Biochemist: A proline sits in a loop of our target, a winged helix-turn-helix domain-containing protein from Planctomycetota. How does the starting antibody Fv meet it?

The target is MAAGTETTETTTTLLQQIGEAAGNVWQVLQDEGPTSLSKLVKQVDFPRDVVVAAMGWLAREDKLQVDETSRGRLISLREEQF

The starting Fv is VH: EVQLQESGPSLVKPSQTLSLTCSVTGDSIDDLSYSWIRKFPGNKLEYMGYINPGGNARYHPSLKSRISITRDTSKNQHYLQLSSVTTEDTATYYCANYSQTYWGEGTLVTVSA VL: DIVLTQSPATLSVTPGDSVSLSCRASQSVSNNLHWYQQKSHESPRLLIKYANQLLSGIPSRFSGSGSGTDFTLSINSVETEDFGMYFCQQRDKFPYTFGGGTKLEIK

The two are predicted to dock like this:
Amino acid sequence: MAAGTETTETTTTLLQQIGEAAGNVWQVLQDEGPTSLSKLVKQVDFPRDVVVAAMGWLAREDKLQVDETSRGRLISLREEQF
Amino acid sequence: EVQLQESGPSLVKPSQTLSLTCSVTGDSIDDLSYSWIRKFPGNKLEYMGYINPGGNARYHPSLKSRISITRDTSKNQHYLQLSSVTTEDTATYYCANYSQTYWGEGTLVTVSA
Amino acid sequence: DIVLTQSPATLSVTPGDSVSLSCRASQSVSNNLHWYQQKSHESPRLLIKYANQLLSGIPSRFSGSGSGTDFTLSINSVETEDFGMYFCQQRDKFPYTFGGGTKLEIK
Repeated sequence: MAAGTETTETTTTLLQQIGEAAGNVWQVLQDEGPTSLSKLVKQVDFPRDVVVAAMGWLAREDKLQVDETSRGRLISLREEQF
Repeated sequence: EVQLQESGPSLVKPSQTLSLTCSVTGDSIDDLSYSWIRKFPGNKLEYMGYINPGGNARYHPSLKSRISITRDTSKNQHYLQLSSVTTEDTATYYCANYSQTYWGEGTLVTVSA
Repeated sequence: DIVLTQSPATLSVTPGDSVSLSCRASQSVSNNLHWYQQKSHESPRLLIKYANQLLSGIPSRFSGSGSGTDFTLSINSVETEDFGMYFCQQRDKFPYTFGGGTKLEIK
């Protein structure tokens, strides 16, 4: 039997981090509207590669719009219900 | 902390162009979208439009022929121009961030002969 | 354009009363309905976003409910600083539109 009561925190897997980041990315875009990629990465408190993977998750679900402009890449939510 | 401040003339004659400036501190206008909103006498609010980080704007359809929202990123400022004004354009004009969590103090613009 | 109808136009109450303000949309706006307070000579202040999410710094006596077309802002035990104008706004379909407002005033 265990000698003590030690709480073991559940380690978040990379896939769980991507899923959580996808929710955060979605929320930022809903709140802020069209957002530069660099700002989105800063506001979603995960490593850049996790944030970009989360964008891939949302893109797979057809929830993102990416506009290429002369000033850079803008990320937004599609207008239909996600 | 993000702060917004409107500036410009308080009196404009009919048929002229209303021009206002929104100065932003505490964030870069290169990264987020910003809005112009006005409040008419009688407590009616109208969302006029927004400008995105790429410098492209979206306008209320009823204003589309006479409104322009632009920016100067080096000054961290947005601009509102409304041409061919009438007395019906008399209102308090606000700038705000897109989520409308930060608002300027507003500036009353009176259109009168 | 989506029309938001707020009722009543004026609510006269005594501090300590609890009140509910109504906002009805001409078509569904899902949960994309937001509530603002505006006091005399001040800018609008966002109170509640997405129907029921209270903004940080807003007193817990404020709450929101509803979805689709019928929305309610509730104030439990009105305080003297709560008097002023209240507006709903839909941000579901551009152009985003505001209701005509409810004036909360002292009886």

Structural biologist: All structures and effects on binding here are computed, not measured. Numbering sequentially along each chain, that proline is target P34, and heavy-chain S33, Y50, N52 and P53 gather around it. Heavy-chain D31 hydrogen-bonds to target S36. Salt bridges join heavy-chain D27 to target K39, heavy-chain R58 to target E79, and light-chain K49 to target D31.

Biochemist: What does heavy-chain Y50->I do?

Structural biologist: This CDR-H2 tyrosine rests against target P34. The mutation is expected to reduce affinity sharply, and no reliable binding pose emerges. Aromatic rings stack well on proline, and isoleucine probably cannot replace that flat face.

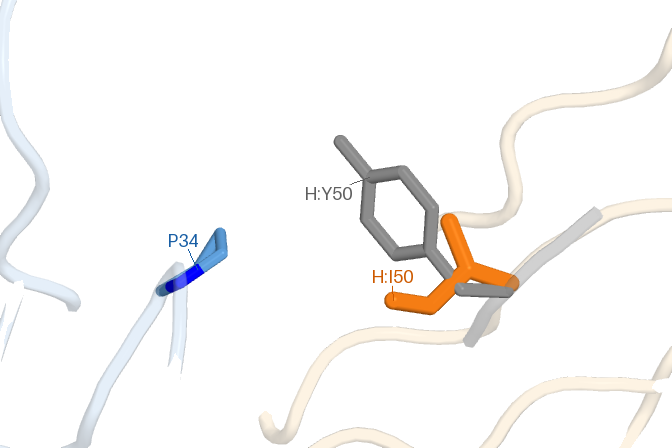
Heavy-chain Y50->I overlaid on the parent pose near target P34, with the old side chain gray, the new one orange and target residues blue. These views use one predicted model apiece and draw its polar contacts as dashes; a bond that most other predictions lack is treated as absent in the text.

Biochemist: And heavy-chain D27->E, in CDR-H1?

Structural biologist: The aspartate pairs with target K39, and glutamate is expected to reduce affinity. The mutant cannot be placed with confidence. Since the charge is unchanged, the extra methylene may put the carboxylate at an awkward distance.

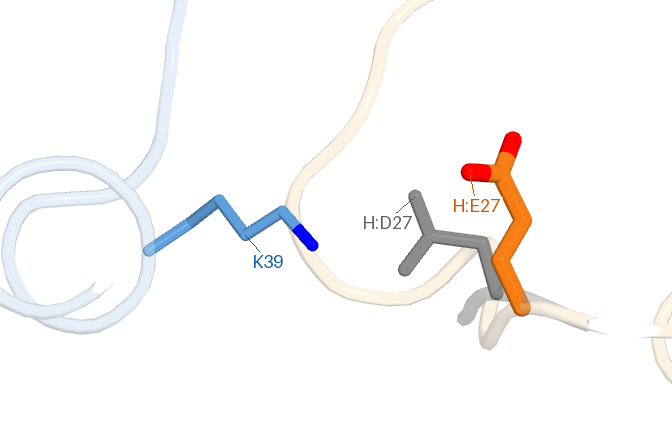
Heavy-chain D27->E overlaid on the parent pose, with target K39.

Biochemist: What about heavy-chain Y98->N?

Structural biologist: In CDR-H3, this tyrosine lies across target E32 and G33. A large reduction in affinity is expected, with no trustworthy pose. Glycine leaves the target's backbone exposed, and asparagine is probably too small to cover it as a ring does.

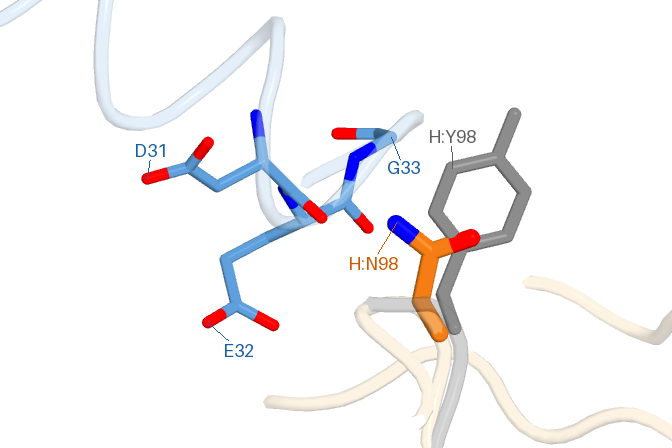
Heavy-chain Y98->N overlaid on the parent pose, with target D31, E32 and G33.

Biochemist: How does heavy-chain D30->T fare?

Structural biologist: That CDR-H1 aspartate only grazes target S36. Threonine is expected to enhance affinity, so this mutant becomes the parent sequence. The new residue brushes target S36 and R71, though such light contacts do not really explain the gain.

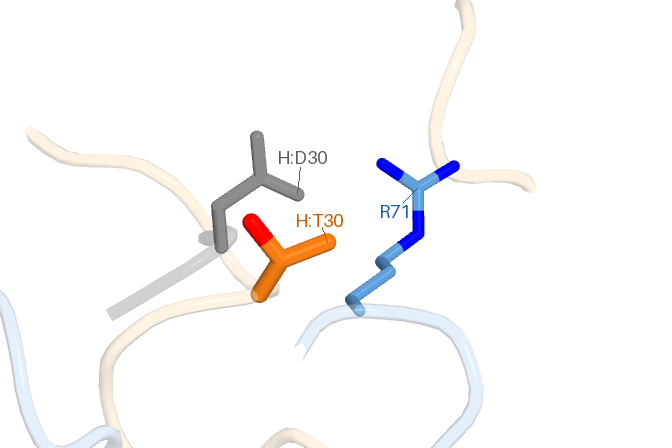
Heavy-chain D30->T beside target R71.

Biochemist: On that background, what happens with heavy-chain Y98->P?

Structural biologist: Here the tyrosine covers target D31, E32 and G33. Proline is expected to reduce affinity greatly, and its contacts are uncertain. It removes the aromatic ring and constrains the CDR-H3 backbone, either of which could be responsible.

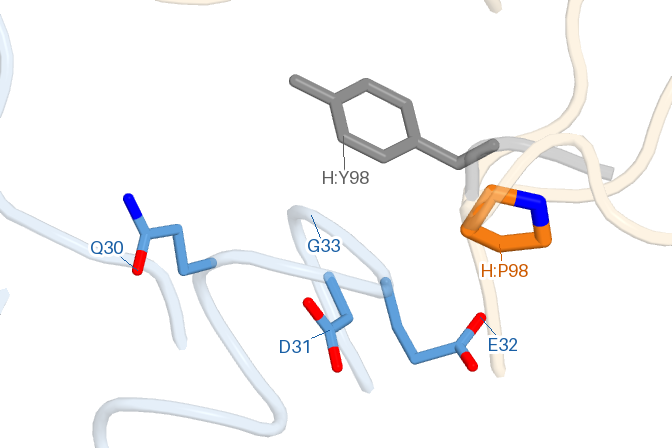
Heavy-chain Y98->P overlaid on the parent pose, with target Q30, D31, E32 and G33.

Biochemist: And heavy-chain D27->P?

Structural biologist: The aspartate still forms its salt bridge with target K39. This mutation is expected to reduce affinity steeply, leaving no dependable pose. Glutamate at least kept the charge, whereas proline loses it and may bend the loop, which would fit the larger penalty.

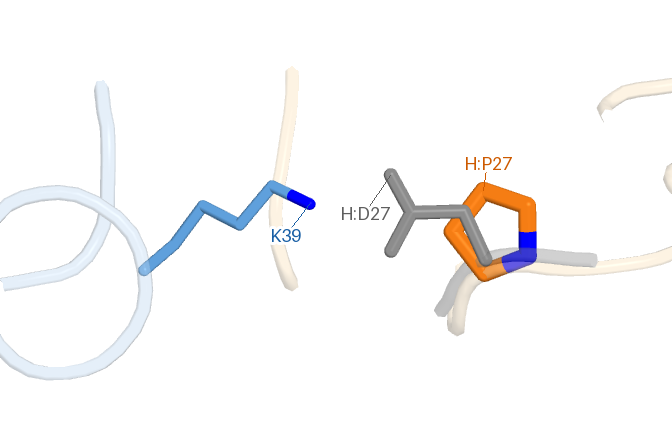
Heavy-chain D27->P with target K39.

Biochemist: What if heavy-chain S33->K is combined with light-chain Y50->N?

Structural biologist: The CDR-H1 serine hydrogen-bonds to the backbone of target P34. The CDR-L2 tyrosine leans on target Q30 and D31 and hydrogen-bonds to the latter. Together the mutations are expected to reduce affinity severely, and the mutant has no convincing pose. Lysine may crowd the target loop, and asparagine may fall short of the helix, but their effects cannot be separated.

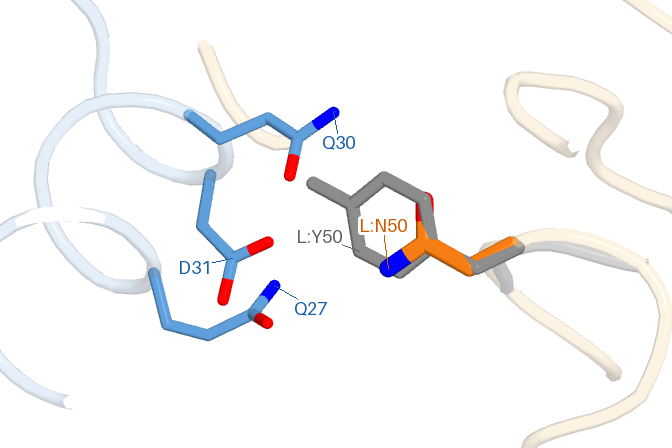
Light-chain Y50->N overlaid on the parent pose, with target Q27, Q30 and D31.

Biochemist: What is predicted for heavy-chain S99->P?

Structural biologist: This CDR-H3 serine sits against target D31, and their backbones share a hydrogen bond. The expectation is a much reduced affinity. No pose is secure, but proline has no amide hydrogen and restricts backbone angles, so it plausibly disrupts that pairing.

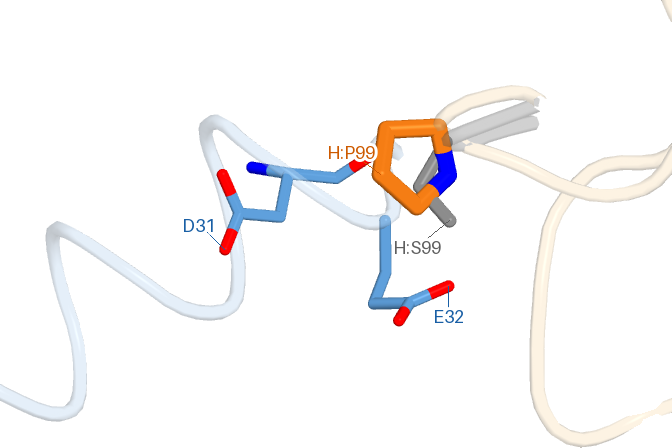
Heavy-chain S99->P overlaid on the parent pose, with target D31 and E32.

Biochemist: And heavy-chain L32->P, in CDR-H1?

Structural biologist: The leucine nestles among target E32, T35 and K39. Replacing it is expected to reduce affinity markedly, with no clear bound arrangement. Leucine probably suits the nonpolar parts of those side chains. Proline reaches less far and could also displace its hydrogen-bonding neighbors, heavy-chain D31 and S33.

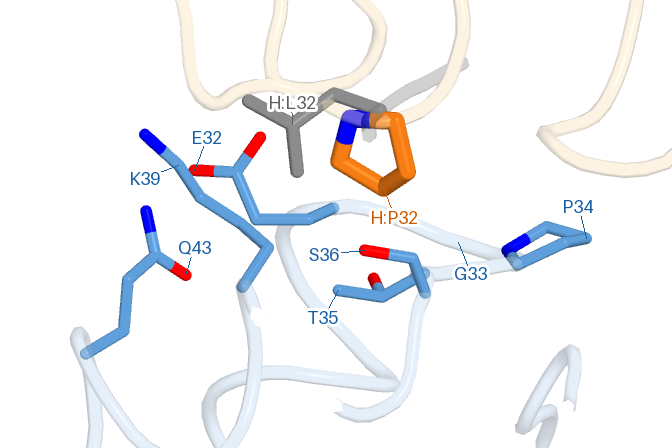
Heavy-chain L32->P overlaid on the parent pose, with target residues including E32, T35 and K39.

Biochemist: How about heavy-chain N52->H?

Structural biologist: The CDR-H2 asparagine touches target P34 and L74. Histidine is expected to reduce affinity. Its placement is unresolved, though the ring may be too bulky for this spot.

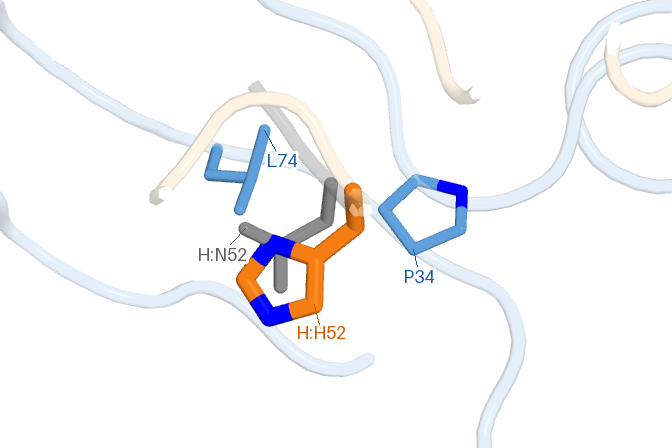
Heavy-chain N52->H with target P34 and L74.

Biochemist: What does heavy-chain Y98->N do now that the parent sequence carries heavy-chain T30?

Structural biologist: The tyrosine spans target D31, E32 and G33, and asparagine is again expected to reduce affinity sharply, without a credible pose. Asparagine and proline both lack the aromatic ring, which suggests that its broad surface is what matters.

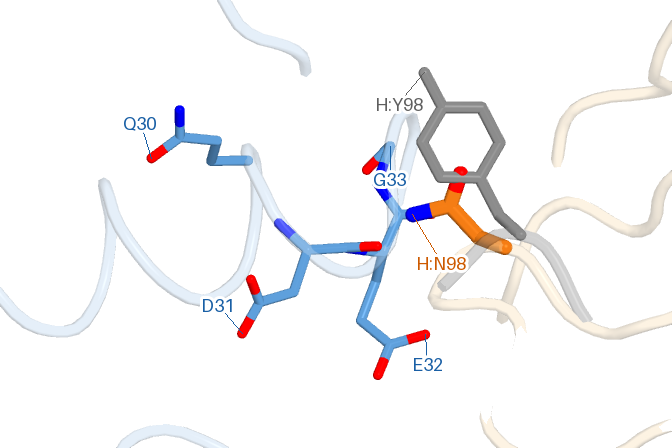
Heavy-chain Y98->N overlaid on the parent pose, with target Q30, D31, E32 and G33.

Biochemist: What comes of light-chain S30->G together with light-chain N32->P?

Structural biologist: Both are in CDR-L1. The serine has no consistent contact with the target, and the asparagine just skims target Q30. The pair is expected to enhance affinity, and both mutations join the parent sequence. Glycine likewise finds no steady partner and proline still only skims target Q30, so contacts do not account for it. The loop may take a more suitable shape, but neither mutation can be credited alone.

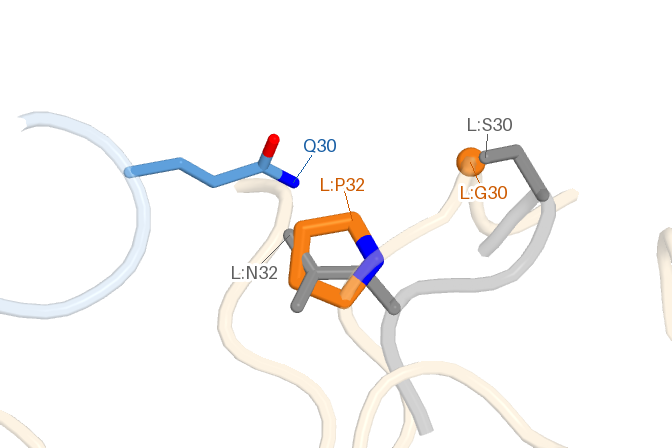
Light-chain S30->G and N32->P with target Q30.

Biochemist: What about heavy-chain N52->I?

Structural biologist: The asparagine still contacts target P34 and L74, and isoleucine is expected to reduce affinity. It keeps the proline contact but loses the leucine. Elsewhere, heavy-chain S99 gains contact with target D31, light-chain N31 with target W26, and light-chain P32 with target Q30. However, heavy-chain D27 loses its salt bridge to target K39, and heavy-chain D31 its hydrogen bonds to target S36. The branched side chain may tilt the Fv, trading polar anchors for less useful packing.

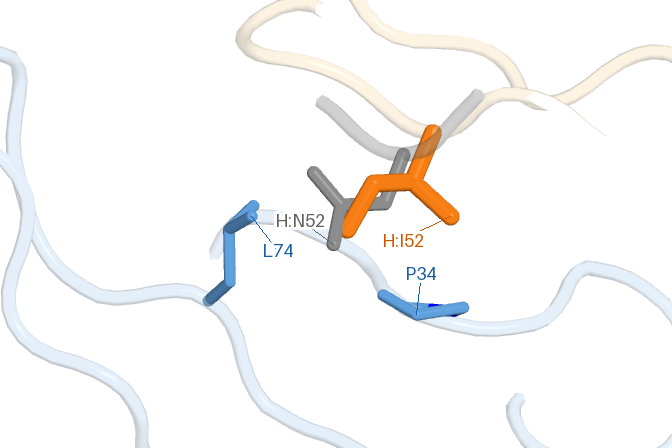
Heavy-chain N52->I with target P34 and L74.

Biochemist: And heavy-chain N52->D?

Structural biologist: Starting from the same asparagine against target P34 and L74, this mutation is expected to enhance affinity, and it is carried forward. Aspartate preserves both contacts. Unlike histidine or isoleucine, it has almost the shape of asparagine, which probably maintains the fit. Its charge might help, but no new salt bridge appears to explain the gain.

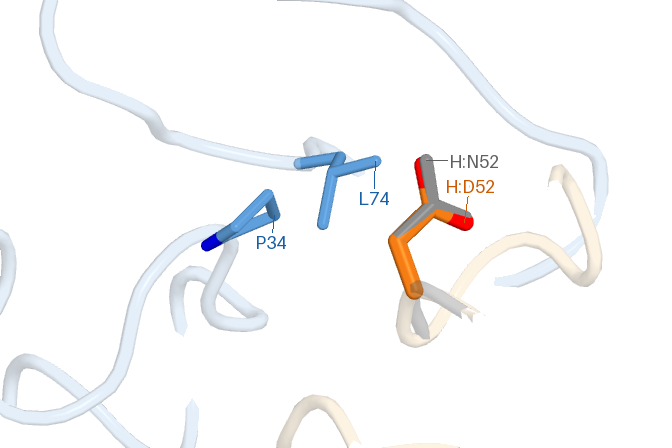
Heavy-chain N52->D with target P34 and L74.

Biochemist: What happens with heavy-chain Q100->G plus light-chain D92->N?

Structural biologist: They lie in CDR-H3 and CDR-L3 respectively, and neither original residue steadily touches the target. Affinity is expected to stay about the same, so the parent sequence is retained. The replacements make no lasting contact either, which probably explains the indifference.

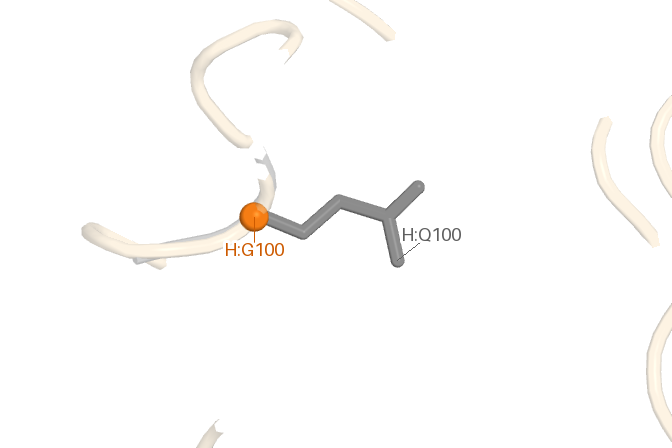
Heavy-chain Q100->G, with no target residue near enough to be drawn.

Biochemist: Which design comes out best overall?

Structural biologist: The one with heavy-chain D30->T and N52->D and light-chain S30->G and N32->P. Together these are expected to enhance affinity greatly over the start, although the interface is predicted with only moderate confidence. In this model, heavy-chain T30 settles against target R71, and light-chain Y50 hydrogen-bonds to both the backbone and the side chain of target D31.

Its sequence is VH: EVQLQESGPSLVKPSQTLSLTCSVTGDSITDLSYSWIRKFPGNKLEYMGYIDPGGNARYHPSLKSRISITRDTSKNQHYLQLSSVTTEDTATYYCANYSQTYWGEGTLVTVSA VL: DIVLTQSPATLSVTPGDSVSLSCRASQSVGNPLHWYQQKSHESPRLLIKYANQLLSGIPSRFSGSGSGTDFTLSINSVETEDFGMYFCQQRDKFPYTFGGGTKLEIK

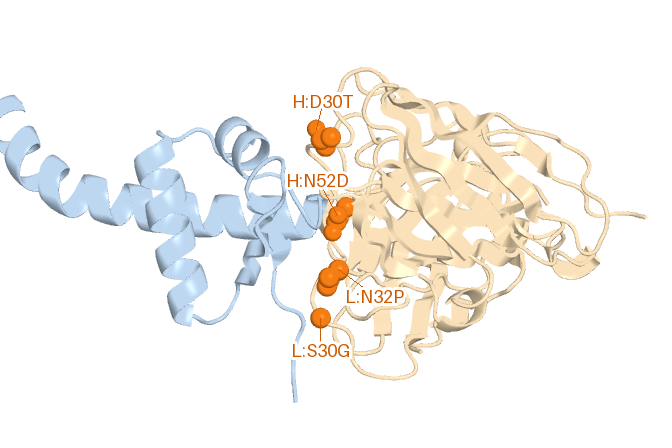
The whole final complex, with the target pale blue, the Fv pale orange and side chains that differ from the start as orange spheres.

Biochemist: So what does this target want from a binder?

Structural biologist: The predictions favor a close fit around the target's P34 loop and the helix end before it. That means aromatic rings at heavy-chain 50 and 98, leucine at heavy-chain 32, and a compact polar residue, preferably aspartate, at heavy-chain 52. They also favor aspartate at heavy-chain 27 for target K39, and a backbone at heavy-chain 99 that can pair with target D31. At the rim, they prefer heavy-chain T30, and light-chain G30 with P32.

Heavy-chain S33 and light-chain Y50 look worth keeping, though they change only as a pair. Heavy-chain D31, P53 and R58 and light-chain K49 also contribute modelled contacts, but no mutant probes them. The predictions argue against losing the aromatic rings, lengthening heavy-chain 27, putting a bulky or hydrophobic side chain at heavy-chain 52, or placing proline at heavy-chain 27, 32, 98 or 99.